# Substitutions in a minibinder against Giardia adenylate kinase

The target is adenylate kinase from Giardia, an enzyme that transfers phosphate between adenine nucleotides. Its site combines a hydrophobic patch, charged side chains including several arginines, and a helical face with both kinds of chemistry. The binder is a 66-residue minibinder. All structures and binding changes described here are computed predictions, and none has been measured.

Target sequence: MQSLIKYQPKSPLKYLSSYFGDRKKNLFKLVLLGAPGAGKGTQAKHLVSKYSLKHISPGNLLREEMNRNSPITAQIKDYVSKGQLVPDSIVIKLIENHIATIGDSNWLLDGFPRSESQAAALRASPDLFPTHIVELKVDQEAVVQRLGGRRFDPITGNTYHIIYDPPPPDIADRVVVRTDDREDVIRERFRVYAENKDLVDKVFNHSVVSINCEGQTIDEVSLQLDRVLSMPSTIHPSIIMPERNKKQ

Starting binder: MLTREEKEELAIKAAKKYLKNKGIDSKNLKLFVFPYFEDDDVQIQYNKLILVVVVVDNGDVIILGR

Here is the predicted structure of the unmutated complex.
């Protein structure tokens, strides 16, 4: 199965040297997946800074597009006015248009794909075809305990944990569980995430490299990300990059 | 600038309107609401239907399907 770089007592120094030797010349067209509570936002910021990536978020592109007067703007506003779903084809086109504006820059795609048609577009579009697909993985039960035990004091803004940092008795009656921290919400987010990750692996013949973040610091996870990115690509060789039509 | 709570409220309202237009009674809807999913988007689930709601600061709401 897709796994992190495993411990190898008989470390193949030849393999590691090849693995890291050319990383400074790699292209970075990254798709970053992260289970709930895996720290994806923190790692995304680190990657953007370290590798000089353009951060691409479909939600932010949509928000920005609403302030424009393009043909795509008009299409989106029409769906909005009718209370209809904006189709994946429009989201995909918006991302492709944005990538065209950043030229040869490397990028990190965050929050995409979220559907089967979006996952298919990663494979089918020369502009979206990734070099690396990486998952930040955590243990669901550990996340439930970590977030499900959190309590928020709405008066002071302080957070507590019913096991590791209990609220003082004088505020115990007023602390609340945030919606994001409810166990049933957390478990459902994991289920939806797992389905999405399975879609990506299906489309890319198991090209998702998983980094197990459980029991590791932010810096330790960052080092494992660096190792994955030192490879030219995580994409399975059976997946053929679509051709660009440069002669038209 | 809209607060996170205001964005969540707008997203729920938009999701209920979408479901009503599909013939689903909005008065007693049981929705799973996943606020702050990615990029402050709100994910709303009804049965197997998943909506991703992008709230614009001017109050416009964009609904994506999954």

At the start, binder V54, V56, I62 and L64 cover the patch around target L62, M66 and V86. Binder D41 pairs with target R63 and R114, while binder F34 lies along target V185, E188 and R189. Each design adds substitutions to the template, the best binder so far, and is compared with it.

## The first two strands and neighbouring positions

Q43M leaves predicted binding unchanged. The glutamine only grazes target V192, whereas methionine rests against it. This small nonpolar contact brings no net benefit, and the starting binder remains the template.

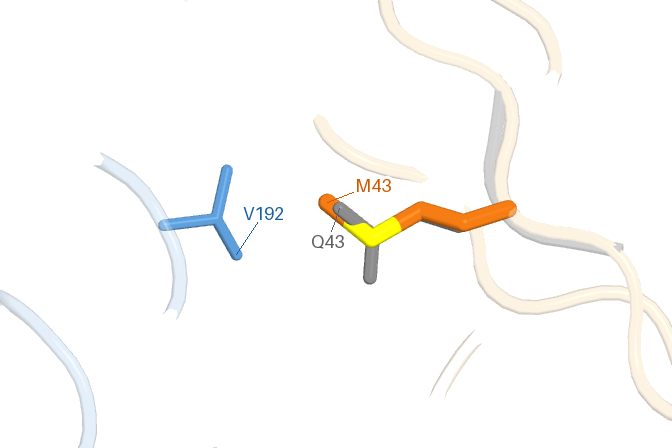
Q43M beside target V192, with the old side chain in gray, the new one in orange and target residues in blue. In every panel, a dashed line is a polar contact in that particular model; only those that persist from model to model count as bonds in the text.

P35D/V52T improves predicted binding. Binder position 35 trades a proline contact with target D180 for a backbone hydrogen bond to target K40. Threonine keeps the valine's contact with target R114 and adds a hydrogen bond, plausibly a better match for arginine's polar tip. Neither substitution can be credited separately, and both enter the template.

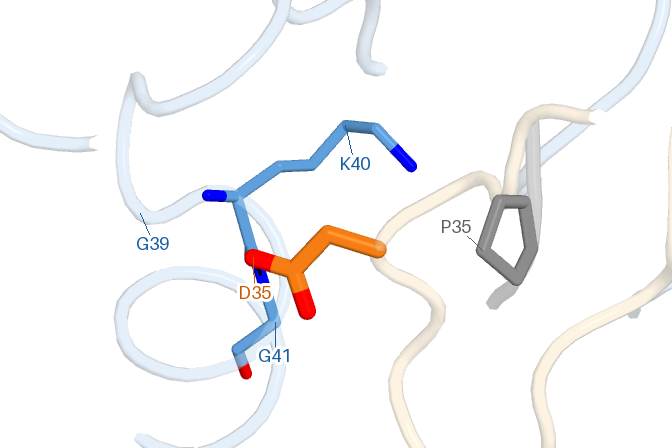
P35D near target G39, K40 and G41, with the old binder superposed on the new pose.

With F32I, predicted affinity is about the same. The phenylalanine lies against target V185 and R189, while the smaller isoleucine only brushes target T179 and V185. New hydrogen bonds from binder D39 to target S57 and R63 may offset the looser fit. The template keeps F32.

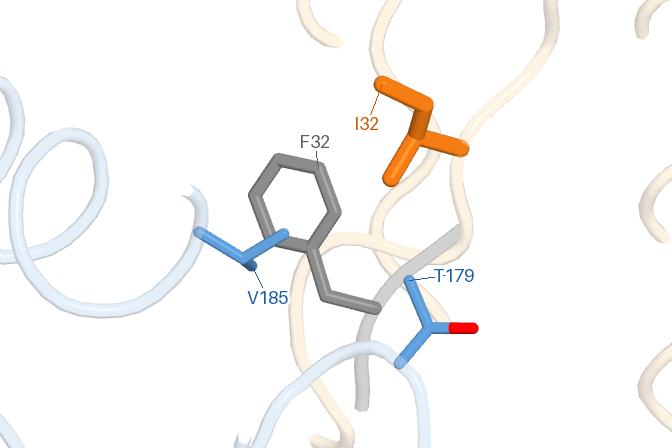
F32I near target T179 and V185, with the old binder superposed on the new pose.

E5Q/D39E makes no appreciable difference to predicted binding. Neither residue at binder position 5 holds a steady target contact. The pose shifts, and position 39 exchanges a salt bridge with target R63 for bridges with target K40 and R114. The glutamate also approaches the like charge of target D110, which may cancel any advantage. The pair is not retained.

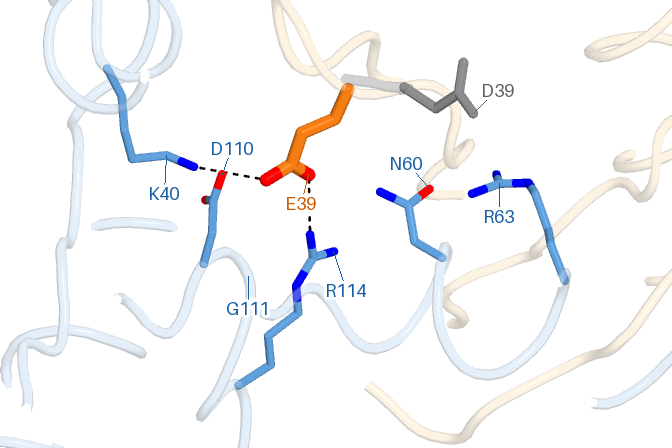
D39E among target K40, N60, R63, D110, G111 and R114.

E5F/Q45N weakens predicted binding. Phenylalanine reaches target F152 and P154, where the glutamate had no steady contact. Asparagine, one carbon shorter than glutamine, still touches target E188 but loses the hydrogen bond to it. That lost bond is a plausible cause, although the two effects are not separated. The template stands.

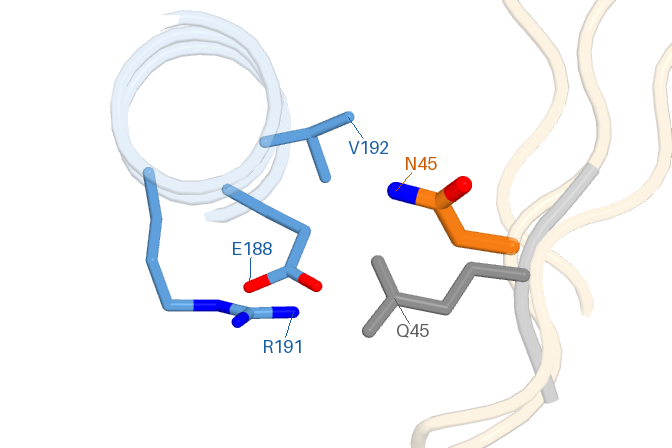
Q45N beside target E188, R191 and V192.

F37I gives higher predicted affinity. The phenylalanine contacts target A44, K45 and H55, with a backbone hydrogen bond to target D110. Isoleucine gives these up and settles against target R114, while binder F34 gains contacts with target E188 and R189. A compact, branched side chain may let the strand seat more comfortably. F37I is carried forward.

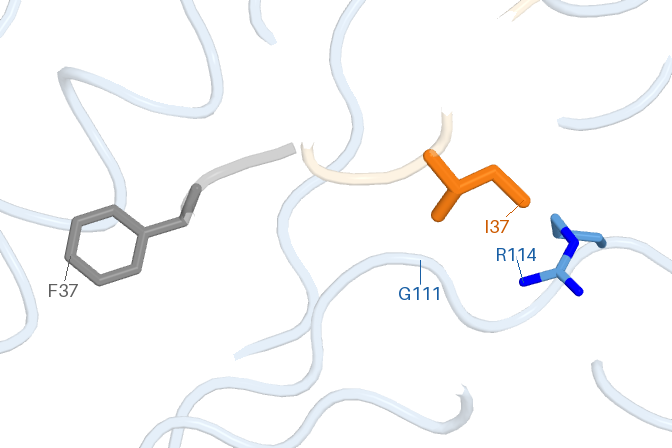
F37I near target G111 and R114, with the old binder superposed on the new pose.

For K17R/D39E/D40Q, predicted binding is essentially unchanged. Binder positions 17 and 39 lack steady target contacts before and after. Glutamine at position 40 lies against target R63 and forms a backbone hydrogen bond with it, where the aspartate hardly reached target N60 and R63. Binder I37, however, loses its contact with target R114. None of the three is retained from this design.

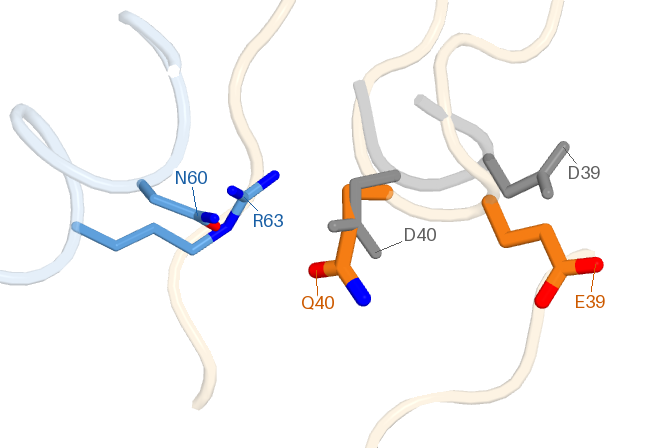
D40Q and D39E near target N60 and R63.

D40Q/Q45K/G65K produces a predicted gain, and all three join the template. Each position previously had only a glancing contact. Binder Q40 now hydrogen-bonds to target R63 and rests against it, binder K45 forms a salt bridge with target E188, and binder K65 lies against target L85. Lysine suits both places, offering a positive tip to the acid and a hydrocarbon stem to the leucine. Since D40Q brought no gain in the preceding combination, the lysines may matter more, but no design isolates them.

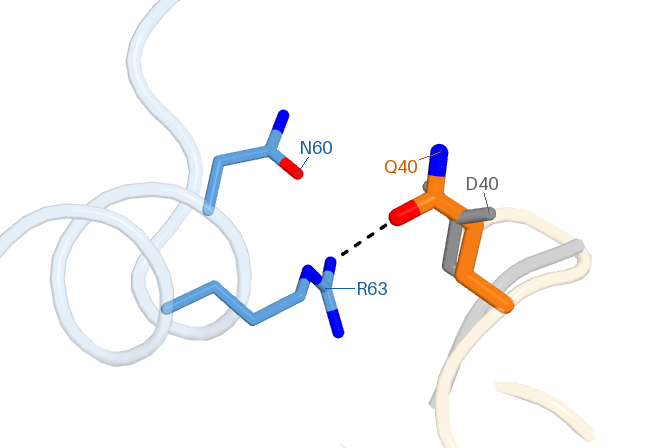
D40Q beside target N60 and R63.

## The helix and loops

K17R alone has no clear effect on predicted affinity. Arginine hydrogen-bonds to the backbone of target S81, whereas lysine had no steady partner. Such a bond may do little more than replace one to water. The template keeps K17.

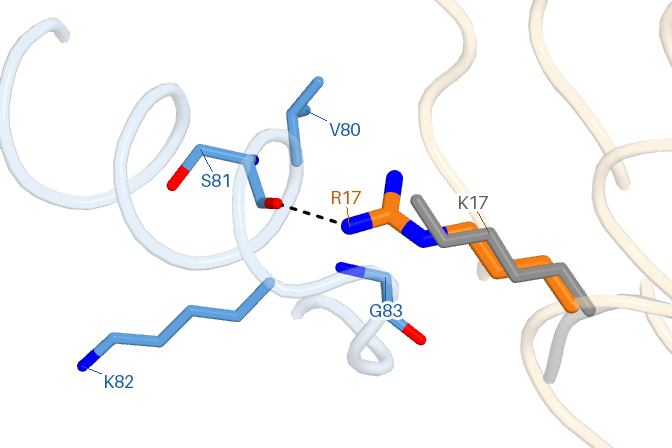
K17R near target V80, S81, K82 and G83.

R66Q leaves predicted binding much as it was. Both side chains lie against target R114, and a backbone hydrogen bond to that residue persists. The positive charge at the binder's C-terminus therefore appears dispensable, though the substitution is not adopted.

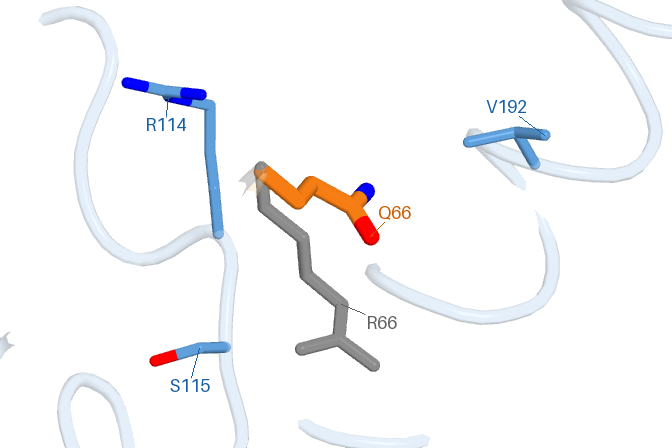
R66Q near target R114, S115 and V192.

Predicted binding is unchanged by E38D. The glutamate hydrogen-bonds to target S57 and touches target D110, while the shorter aspartate forms a salt bridge with target K40 instead. Both acids sit close to the negative charge of target D110, so the exchange may simply swap one polar partner for another. Binder E38 stays.

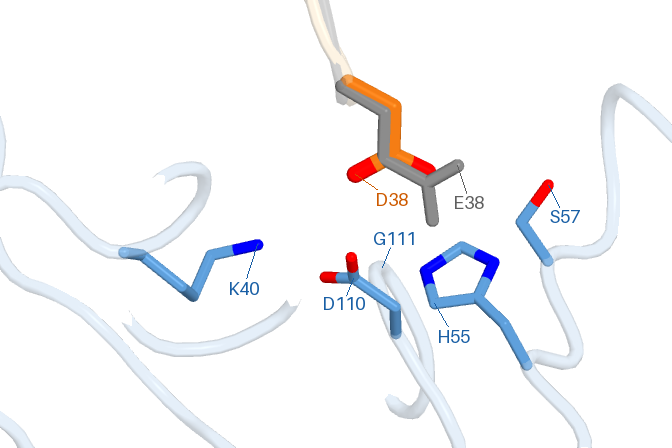
E38D among target K40, H55, S57, D110 and G111.

## The surface facing target residues 179–192

F34I/D39E/R66Q reduces predicted binding. The phenylalanine spans target V185, E188, R189 and V192, but isoleucine reaches only E188. Binder F32 and V33 also lose their contacts with target T179. Binder position 39 remains without a steady partner, and Q66 touches target R114 without the backbone hydrogen bond. The template is kept.

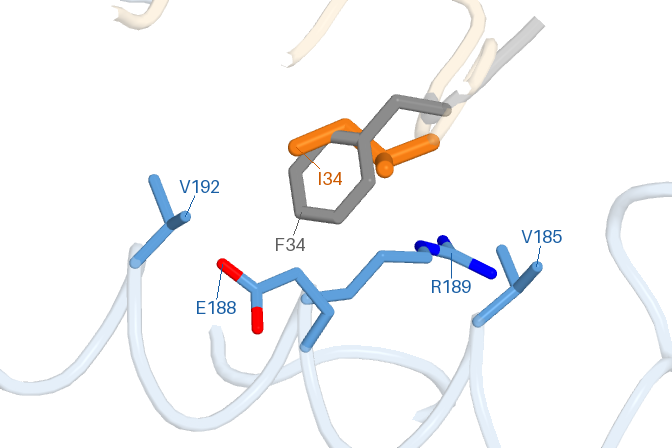
F34I against target V185, E188, R189 and V192.

F34I/R66Q also gives lower predicted affinity and is set aside. Isoleucine now touches only target V185. The contacts with target T179 disappear again, as does the backbone hydrogen bond at binder position 66. Because R66Q alone is neutral, F34I is the likely cause: a broad aromatic ring can cover successive helical turns that isoleucine cannot.

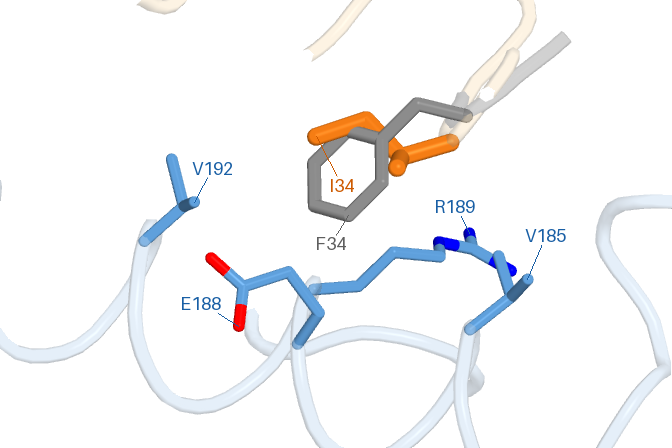
F34I, from the double substitution, beside target V185, E188, R189 and V192.

V33S results in a predicted loss. The valine residue makes a backbone hydrogen bond to target T179, whereas serine lacks this bond and contacts target R189. Binder F32 moves from target T179 towards target E188, R189 and V192, while binder F34 loses target V185 and E188. Valine favors an extended backbone and may hold both aromatic neighbours in place. It stays in the template.

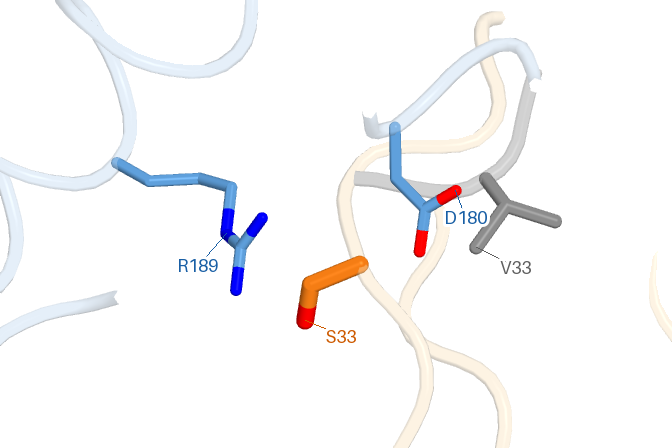
V33S near target D180 and R189, with the old binder superposed on the new pose.

With V33N, predicted binding is weaker. Asparagine touches and hydrogen-bonds to target D180, but the backbone bond to target T179 is lost and the pose shifts. Binder F32 and F34 change partners much as they do with serine, suggesting that a new polar contact cannot repay the disturbance of this loop. The template again keeps V33.

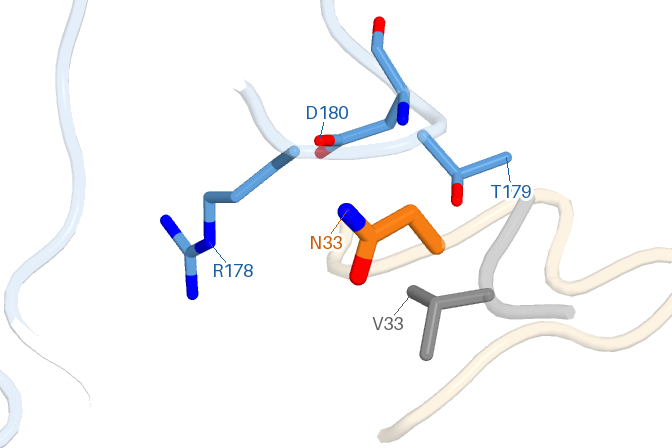
V33N near target R178, T179 and D180.

## The binder's periphery

K17R/D39E/R66Q leaves predicted affinity about level and is not carried forward. Binder R17 gains the hydrogen bond to the backbone of target S81, and position 39 still has no steady contact. Binder Q66 remains against target R114 but loses the backbone hydrogen bond. Tolerance of D39E and R66Q together further implicates F34I in the earlier predicted losses.

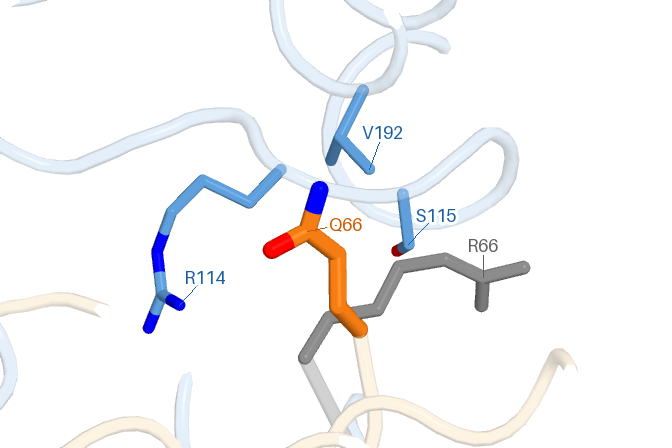
R66Q, from the triple substitution, near target R114, S115 and V192.

## The interface as a whole

The best design carries P35D/F37I/D40Q/Q45K/V52T/G65K. Its predicted binding is far stronger than that of the starting binder, and its interface is modelled with confidence.

Final binder: MLTREEKEELAIKAAKKYLKNKGIDSKNLKLFVFDYIEDQDVQIKYNKLILTVVVVDNGDVIILKR

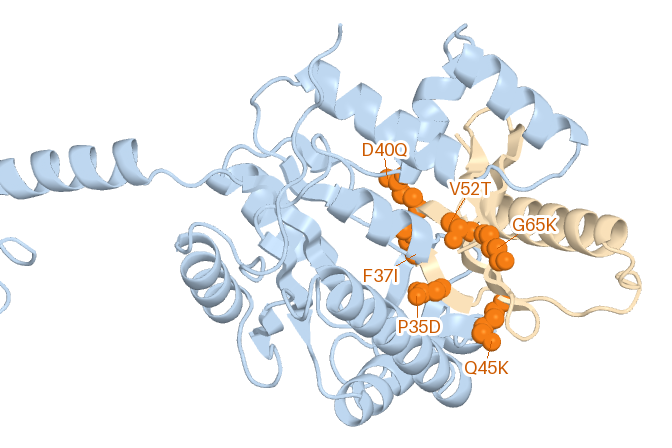
The final complex, with the target in pale blue, the binder in pale orange and side chains that differ from the start as orange spheres.

The predictions favor a broad aromatic side chain at binder position 34, across target V185, E188, R189 and V192, and valine at position 33, whose backbone bonds to target T179. At binder position 37 they prefer isoleucine, lying against target R114, to phenylalanine. Nonpolar binder V54, V56, I62 and L64 cover the patch around target L62, M66 and V86, and binder I63 pairs its backbone with target V86. These residues are never substituted, so their importance is inferred from contacts alone.

Around this core, the favored design supplies complementary polar groups: binder D35 for target R189, binder Q40 and D41 for target R63, and binder K45 for target E188. Binder K65 adds a long side chain over target L85. The substitutions among these, like V52T, are supported only in combination.

The predictions argue against small polar residues at binder position 33, replacing the ring at position 34 with isoleucine, and the E5F/Q45N pairing. The changes tried at binder positions 17, 32, 38, 39, 43 and 66 offer no predicted gain, even where they create a new contact.